User: How does this starting antibody Fv sit on its target, an AraC-type DNA-binding protein from Ekhidna?

Target: MIAIGLTLLGVALIWYTRYRPKQQSDEQNGLDEEELKAIYNKTIELIEAEQYFLNKSLKISDLAKELSCNERYVSRAINKFSSGNFNKFINSFRIEHSKELLTGGKFDHYTIEAIADESGFSNKVSFYNAFKGDTGMSPTQYRALKQAK

Starting design: VH: QVQLQQSGPRLVRPSQTLSLTCAISGDSITKAGTRWSWIRQSPSRGLEWLGRTALGRRWYNDYAVSVKSRITVNPDTSRNQFTLQLNSVTPEDTALYYCARDYAESGSFTRIGFEYWGQGTLVTVSS VL: QSALTQPASVSGSPGQSITISCTGTSSDFVDMSSVNWYQQHPDKAPKVLLYEDSERPSGVSSRFSGSKSGNTASLTISGLQAEDQADYHCSSPYYLGLTVFGGGTKLTVL

Structure prediction before any mutation:
Amino acid sequence: MIAIGLTLLGVALIWYTRYRPKQQSDEQNGLDEEELKAIYNKTIELIEAEQYFLNKSLKISDLAKELSCNERYVSRAINKFSSGNFNKFINSFRIEHSKELLTGGKFDHYTIEAIADESGFSNKVSFYNAFKGDTGMSPTQYRALKQAK
Amino acid sequence: QVQLQQSGPRLVRPSQTLSLTCAISGDSITKAGTRWSWIRQSPSRGLEWLGRTALGRRWYNDYAVSVKSRITVNPDTSRNQFTLQLNSVTPEDTALYYCARDYAESGSFTRIGFEYWGQGTLVTVSS
Amino acid sequence: QSALTQPASVSGSPGQSITISCTGTSSDFVDMSSVNWYQQHPDKAPKVLLYEDSERPSGVSSRFSGSKSGNTASLTISGLQAEDQADYHCSSPYYLGLTVFGGGTKLTVL
């Protein structure tokens, strides 16, 4: 594995430097894809472990401080690996949590606005838009499917 | 009053595993906002943070790059303590070992630093 | 070698002010955004003196102050007293939420 890894690293370095698209970030900042991936994975671990997605006031600077990492690199890692910006990224965790609330039975009597609040959304409209964007259906439709069993 | 009490062997042979325990009194290891670290000190390297364990939804660990391949920090909630295991030690691992707690208030991303420390355990790695 | 550089020693006379520096590399992984300072007397564990560059915990004298400019944090001790003779360590967040300490500074009160 180490010998294969060194050979692949050598070939990858040559290929990457020769055919790399116009990505100047690695040359200017010294970061490569492996480092950005490590930042991304740690960001996910932190958000899930501490449930920071429930914090309605969460900013990328809060995560950067916890990661001891330049906010710009946290943003770049999120943009590169999640196919979205910070808000879309955080909302994906909130939506996943809201699915648990909508289907778990315990919150069946809650209004959709109450579910949005319990999932870290500031208002019903942003919740609806994010939920539909993620699942393809409204929260109301989603809960109805669970109750239909 | 929070107190951290360390225990473990003070002499370890090269290639063996260094194991230390930090017992906590006056507070729970599961207290929200707390993280539980091992830090060592030697004349040549000064203070060196080794790693920590913390409880979010699940226990998670962070380890210094220099020891990441050899270190494990484990909580023991039933005994209100946490342990250090450092594998494959060499004489360069000879140091005064501390356990310590850092803390952030509820809802805060601001940490106060290592506010409580154990008494220290001088571990010698020698044949 | 630590990513934080401190002078090995500093000295001052009682009543004077002294400053201890802590300089990080110009790396995006040495954040310097939250520098802590620790005081350590001989044969004792370190004690947090300042956090968040300049905040004092309860019970820490206002003679201790902190500042930061660029990649250099500074601890200033005014009205130097004999009991201030100790080792002083800075720490900073490092790469993915890790922690790094400076090499330490021995303060001698003359």

Reply: It covers a largely helical surface. VH F109 rests against target Y52, L58, D62 and E66, while VL L96 lies against target A38, I39 and K42. Salt bridges join VH D62 to target K42 and VL E52 to target K65. Numbering runs sequentially along each chain. Every structure and binding effect described here is computed, not measured.

User: What do VH F109Y and VL G97D do together?

Reply: The pair scores far below the start. No reliable pose emerges, so contacts cannot explain the drop, and neither substitution can be singled out.

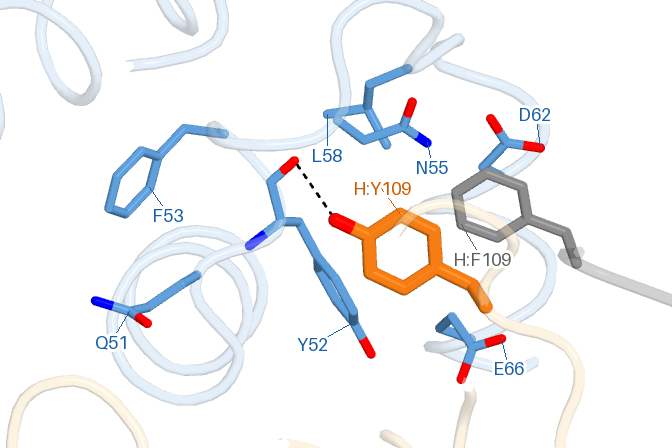
VH F109Y near target Y52, L58 and D62, with the old side chain gray, the new one orange and target residues blue. Each close-up shows one of several predicted models, with close polar atoms joined by dashes; the discussion ignores those that don't recur across predictions.

User: What about VL L96I?

Reply: It is predicted to bind more weakly than the start. Isoleucine still meets target A38, I39 and K42, but the backbone hydrogen bond to target L67 disappears. Branching nearer the main chain may disturb that pairing.

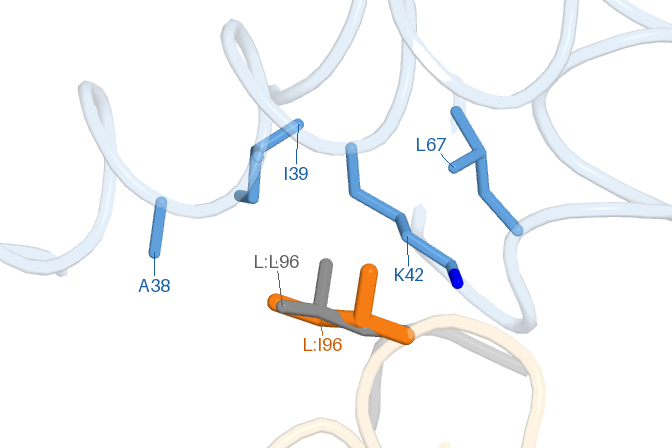
VL L96I beside target A38, I39, K42 and L67.

User: And VH F109L with VL F29G?

Reply: This step scores about level with the start, which stays in place. Leucine retains target Y52 and D62 but gives up L58 and E66, and glycine loses target L31. The pose shifts, and new VL contacts with target N70 and K65 may compensate.

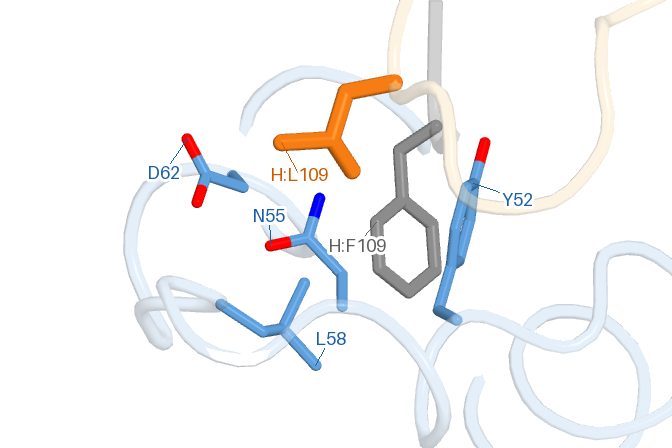
VH F109L near target Y52 and D62, with the old binder overlaid on the new pose.

User: What happens with VL E52D and VL Y95N?

Reply: The variant is expected to be a weaker binder than the start. Aspartate preserves the salt bridge to target K65, while asparagine loses the tyrosine's faint contacts with target E35 and A38. Either shorter side chain could be responsible.

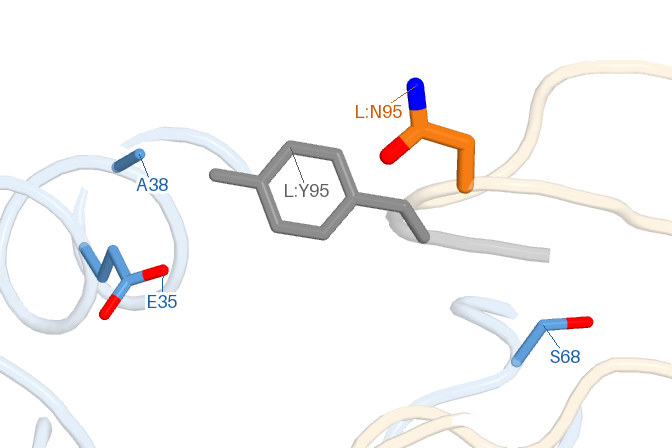
VL Y95N near target E35, A38 and S68.

User: How does VL F29V fare?

Reply: It is predicted to bind more tightly and becomes the best design so far. Phenylalanine leans on target L31, whereas valine meets target Y73 and forms a backbone hydrogen bond with N70. VL D28 also gains a salt bridge to target R72. The smaller hydrophobic side chain probably lets CDR-L1 settle closer while offering packing that glycine cannot.

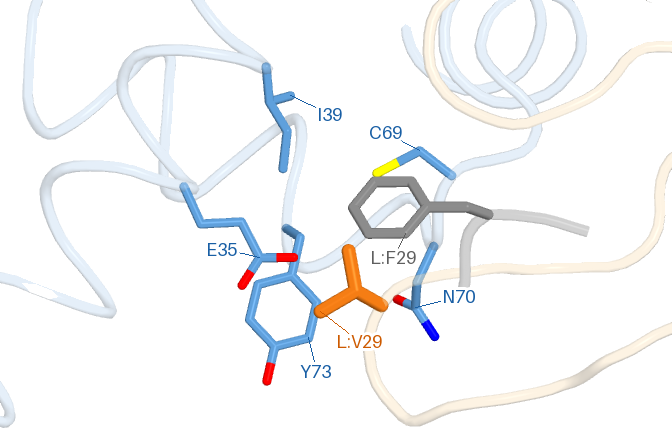
VL F29V near target N70 and Y73, with the old binder overlaid on the new pose.

User: Starting there, what about VL Y95M and VL G97R?

Reply: They are predicted to bind far more weakly. Methionine loses the tyrosine's hydrogen bond to target E35 and its contact with C69. Arginine reaches target L46, where glycine only grazes E66 and L67, and the pose shifts. VL position 97 may have little room, though it is not changed alone.

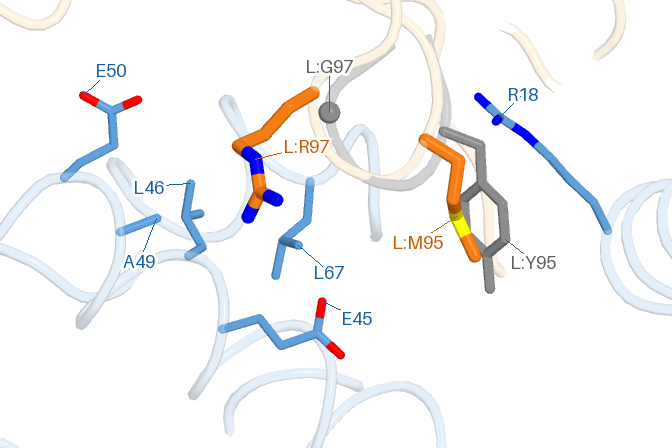
VL Y95M and G97R near target L46 and L67, with the old binder overlaid on the new pose.

User: Does VL D31L change anything?

Reply: It scores about the same as the best design so far and is not kept. Like aspartate, leucine pairs its backbone with target S68 and lies against C69 and N70, suggesting that the charge is dispensable.

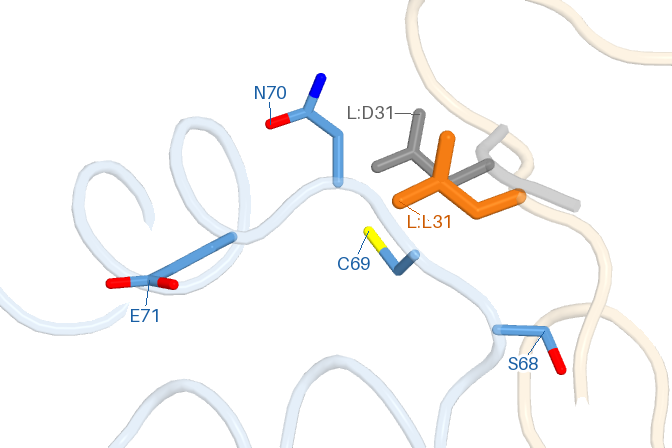
VL D31L beside target S68, C69 and N70.

User: And VL D28W?

Reply: This substitution scores below the best design so far. Tryptophan touches target E35 and Y73 but forfeits the salt bridge to R72 and the hydrogen bond to Y73. Bulk seems a poor trade for those polar links.

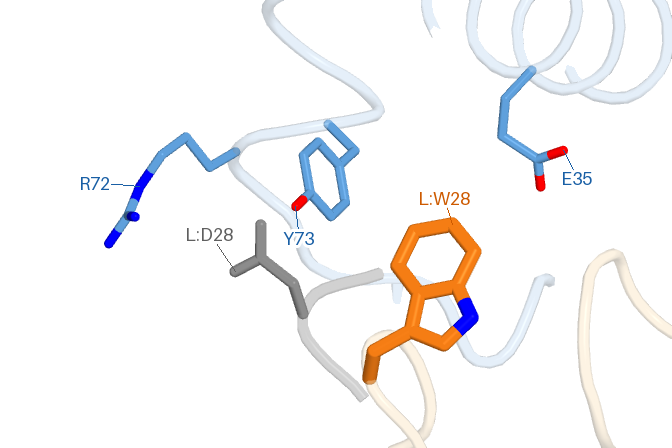
VL D28W near target E35, R72 and Y73.

User: What comes of VL E52I with VL P93E?

Reply: A weaker binder is expected. Isoleucine cannot form the salt bridge to target K65, while glutamate keeps proline's backbone hydrogen bond to target S68. The lost charge pair is a plausible cause, but removing proline could also loosen CDR-L3.

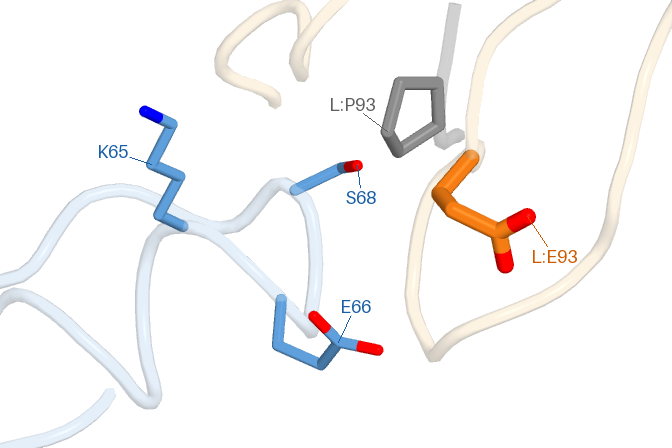
VL P93E near target K65, E66 and S68.

User: How about VL D31R and VL Y95K?

Reply: Predicted binding is essentially unchanged, and neither is carried forward. Arginine keeps the backbone pairing with target S68, while lysine loses target E35 and C69. New backbone hydrogen bonds from VH F109 to target K65 and VL D28 to target N70 may offset that.

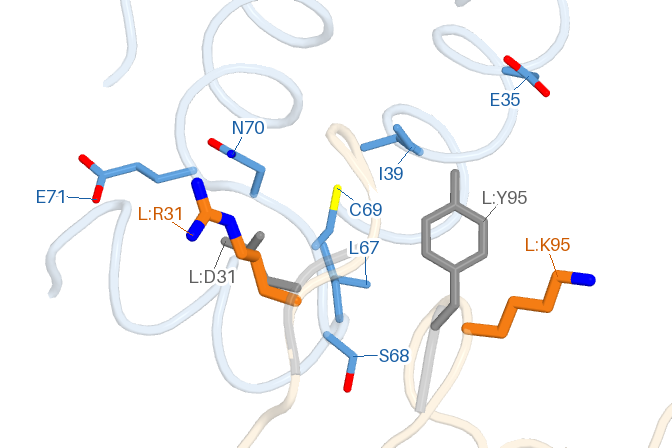
VL D31R and Y95K near target E35, S68, C69 and N70.

User: What do VH F109Q and VL V30H give?

Reply: This step scores below the best design so far. Glutamine exchanges the ring's packing for a hydrogen bond to target K65. Histidine bonds to the backbone of target S68, which valine only brushes, but VL D28 loses its bonds to target R72 and Y73. Either loss could matter.

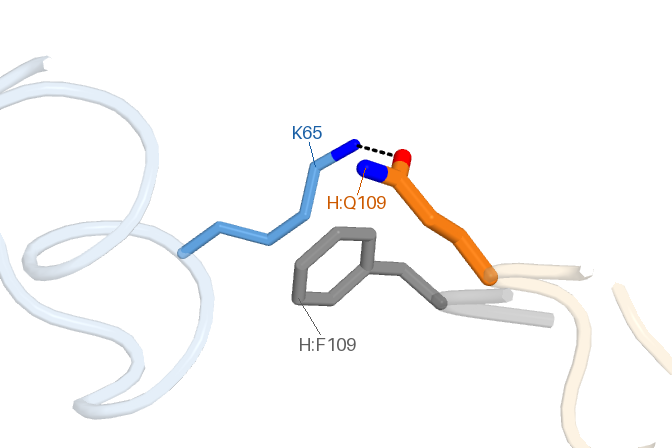
VH F109Q beside target K65, with the old binder overlaid on the new pose.

User: And VH S106P with VL D31E?

Reply: The variant is expected to be a stronger binder, and both substitutions join VL F29V in the best design so far. Proline rests on target Q51, whereas serine has no lasting contact. Glutamate keeps aspartate's bonds to target S68 and adds one to N70, perhaps through its longer reach. VH G107 and R111 also engage target E50. The credit cannot be divided between the substitutions.

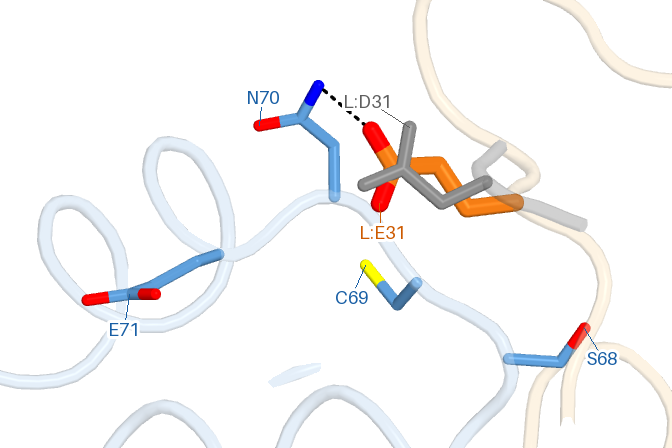
VL D31E beside target S68, C69 and N70.

User: On that design, what does VL M32T do?

Reply: It is predicted to bind more weakly. Methionine only skims target S68, and threonine target K65, yet VL D28 loses its hold on target R72 and Y73. Methionine may support the loop's shape.

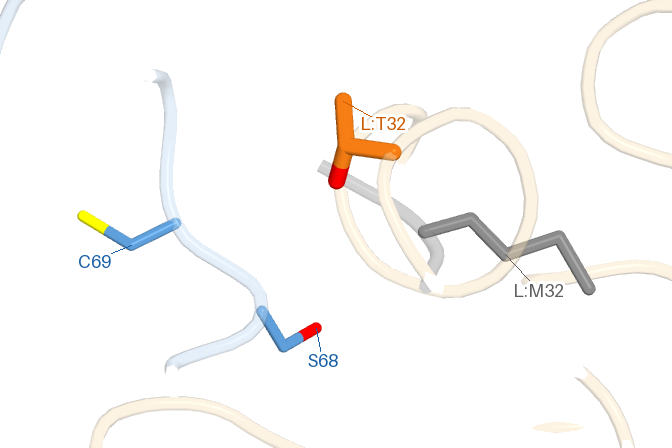
VL M32T near target S68 and C69, with the old binder overlaid on the new pose.

User: What about VH F109L by itself?

Reply: It scores above the best design so far and is kept. Leucine holds target Y52 and D62 while releasing L58 and E66, and VH R35 gains a salt bridge to target E50. The smaller side chain may let VH seat better. The earlier level result involves VL F29G and a different background, which may explain the difference.

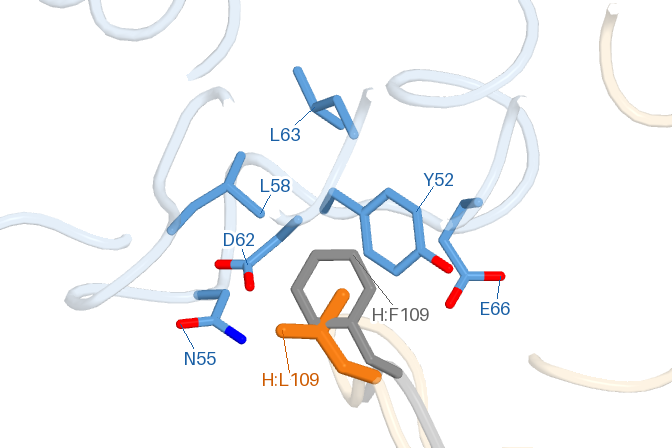
VH F109L near target Y52, L58, D62 and E66.

User: How does VL S33D compare with that?

Reply: It is expected to be a weaker binder. Aspartate gains a salt bridge to target K65 and a hydrogen bond to S68, but loses serine's bond to the K65 backbone. The bridge from VH R35 to target E50 also goes, so the new contacts may cost more than they bring.

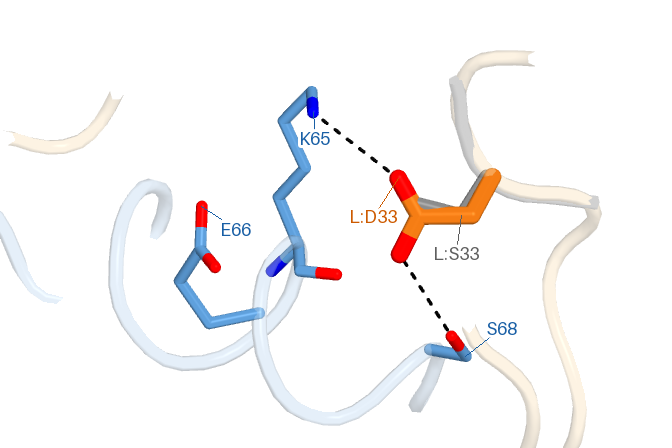
VL S33D near target K65, E66 and S68, with the old binder overlaid on the new pose.

User: And VH R57K?

Reply: It scores on a par with the best design so far, so arginine stays. Lysine still touches target E48 but lacks the salt bridge to E100. A regained bridge from VL E52 to target K65 may compensate.

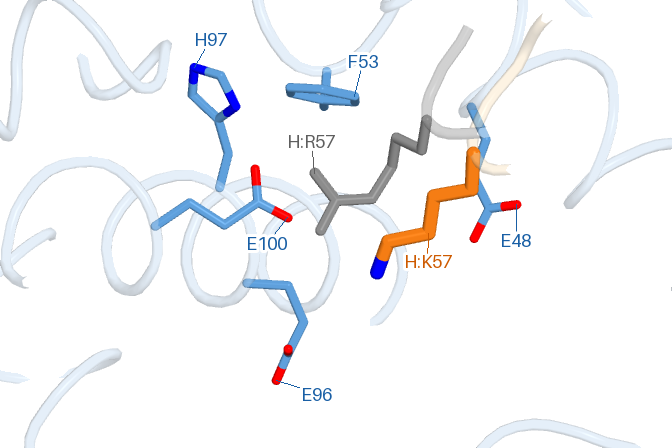
VH R57K near target E48, H97 and E100.

User: Which design is best overall?

Reply: The one carrying VH S106P, VH F109L, VL F29V and VL D31E. It is predicted to bind far more tightly than the start, with a confidently modelled interface.

Final design: VH: QVQLQQSGPRLVRPSQTLSLTCAISGDSITKAGTRWSWIRQSPSRGLEWLGRTALGRRWYNDYAVSVKSRITVNPDTSRNQFTLQLNSVTPEDTALYYCARDYAEPGSLTRIGFEYWGQGTLVTVSS VL: QSALTQPASVSGSPGQSITISCTGTSSDVVEMSSVNWYQQHPDKAPKVLLYEDSERPSGVSSRFSGSKSGNTASLTISGLQAEDQADYHCSSPYYLGLTVFGGGTKLTVL

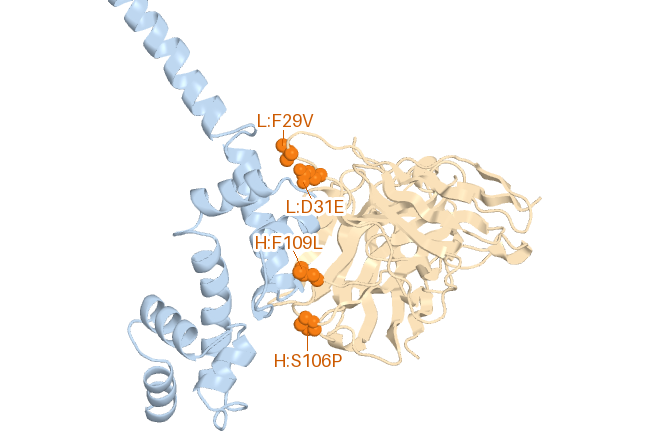
The final complex, with the target pale blue, the binder pale orange and side chains that differ from the start as orange spheres.

User: What does this target want from a binder?

Reply: The predictions favor a CDR-L1 that lies closely along target K65 to Y73: an acid at VL 28 for target R72, a small hydrophobic valine at VL 29, methionine at VL 32 and serine at VL 33. VL 31 pairs through its backbone and tolerates varied side chains. In CDR-L3, leucine is preferred to isoleucine at VL 96, against target I39 and K42.

In VH, they favor leucine at 109 against target Y52 and D62, and proline at 106, seen only together with VL E31. VH R35 and R111 supply positive charge for target E50.

The predictions discourage tryptophan at VL 28 and an acid at VL 33. Less certainly, since the evidence comes from paired substitutions, they also discourage polar groups at VH 109 and replacing VL E52 or VL G97.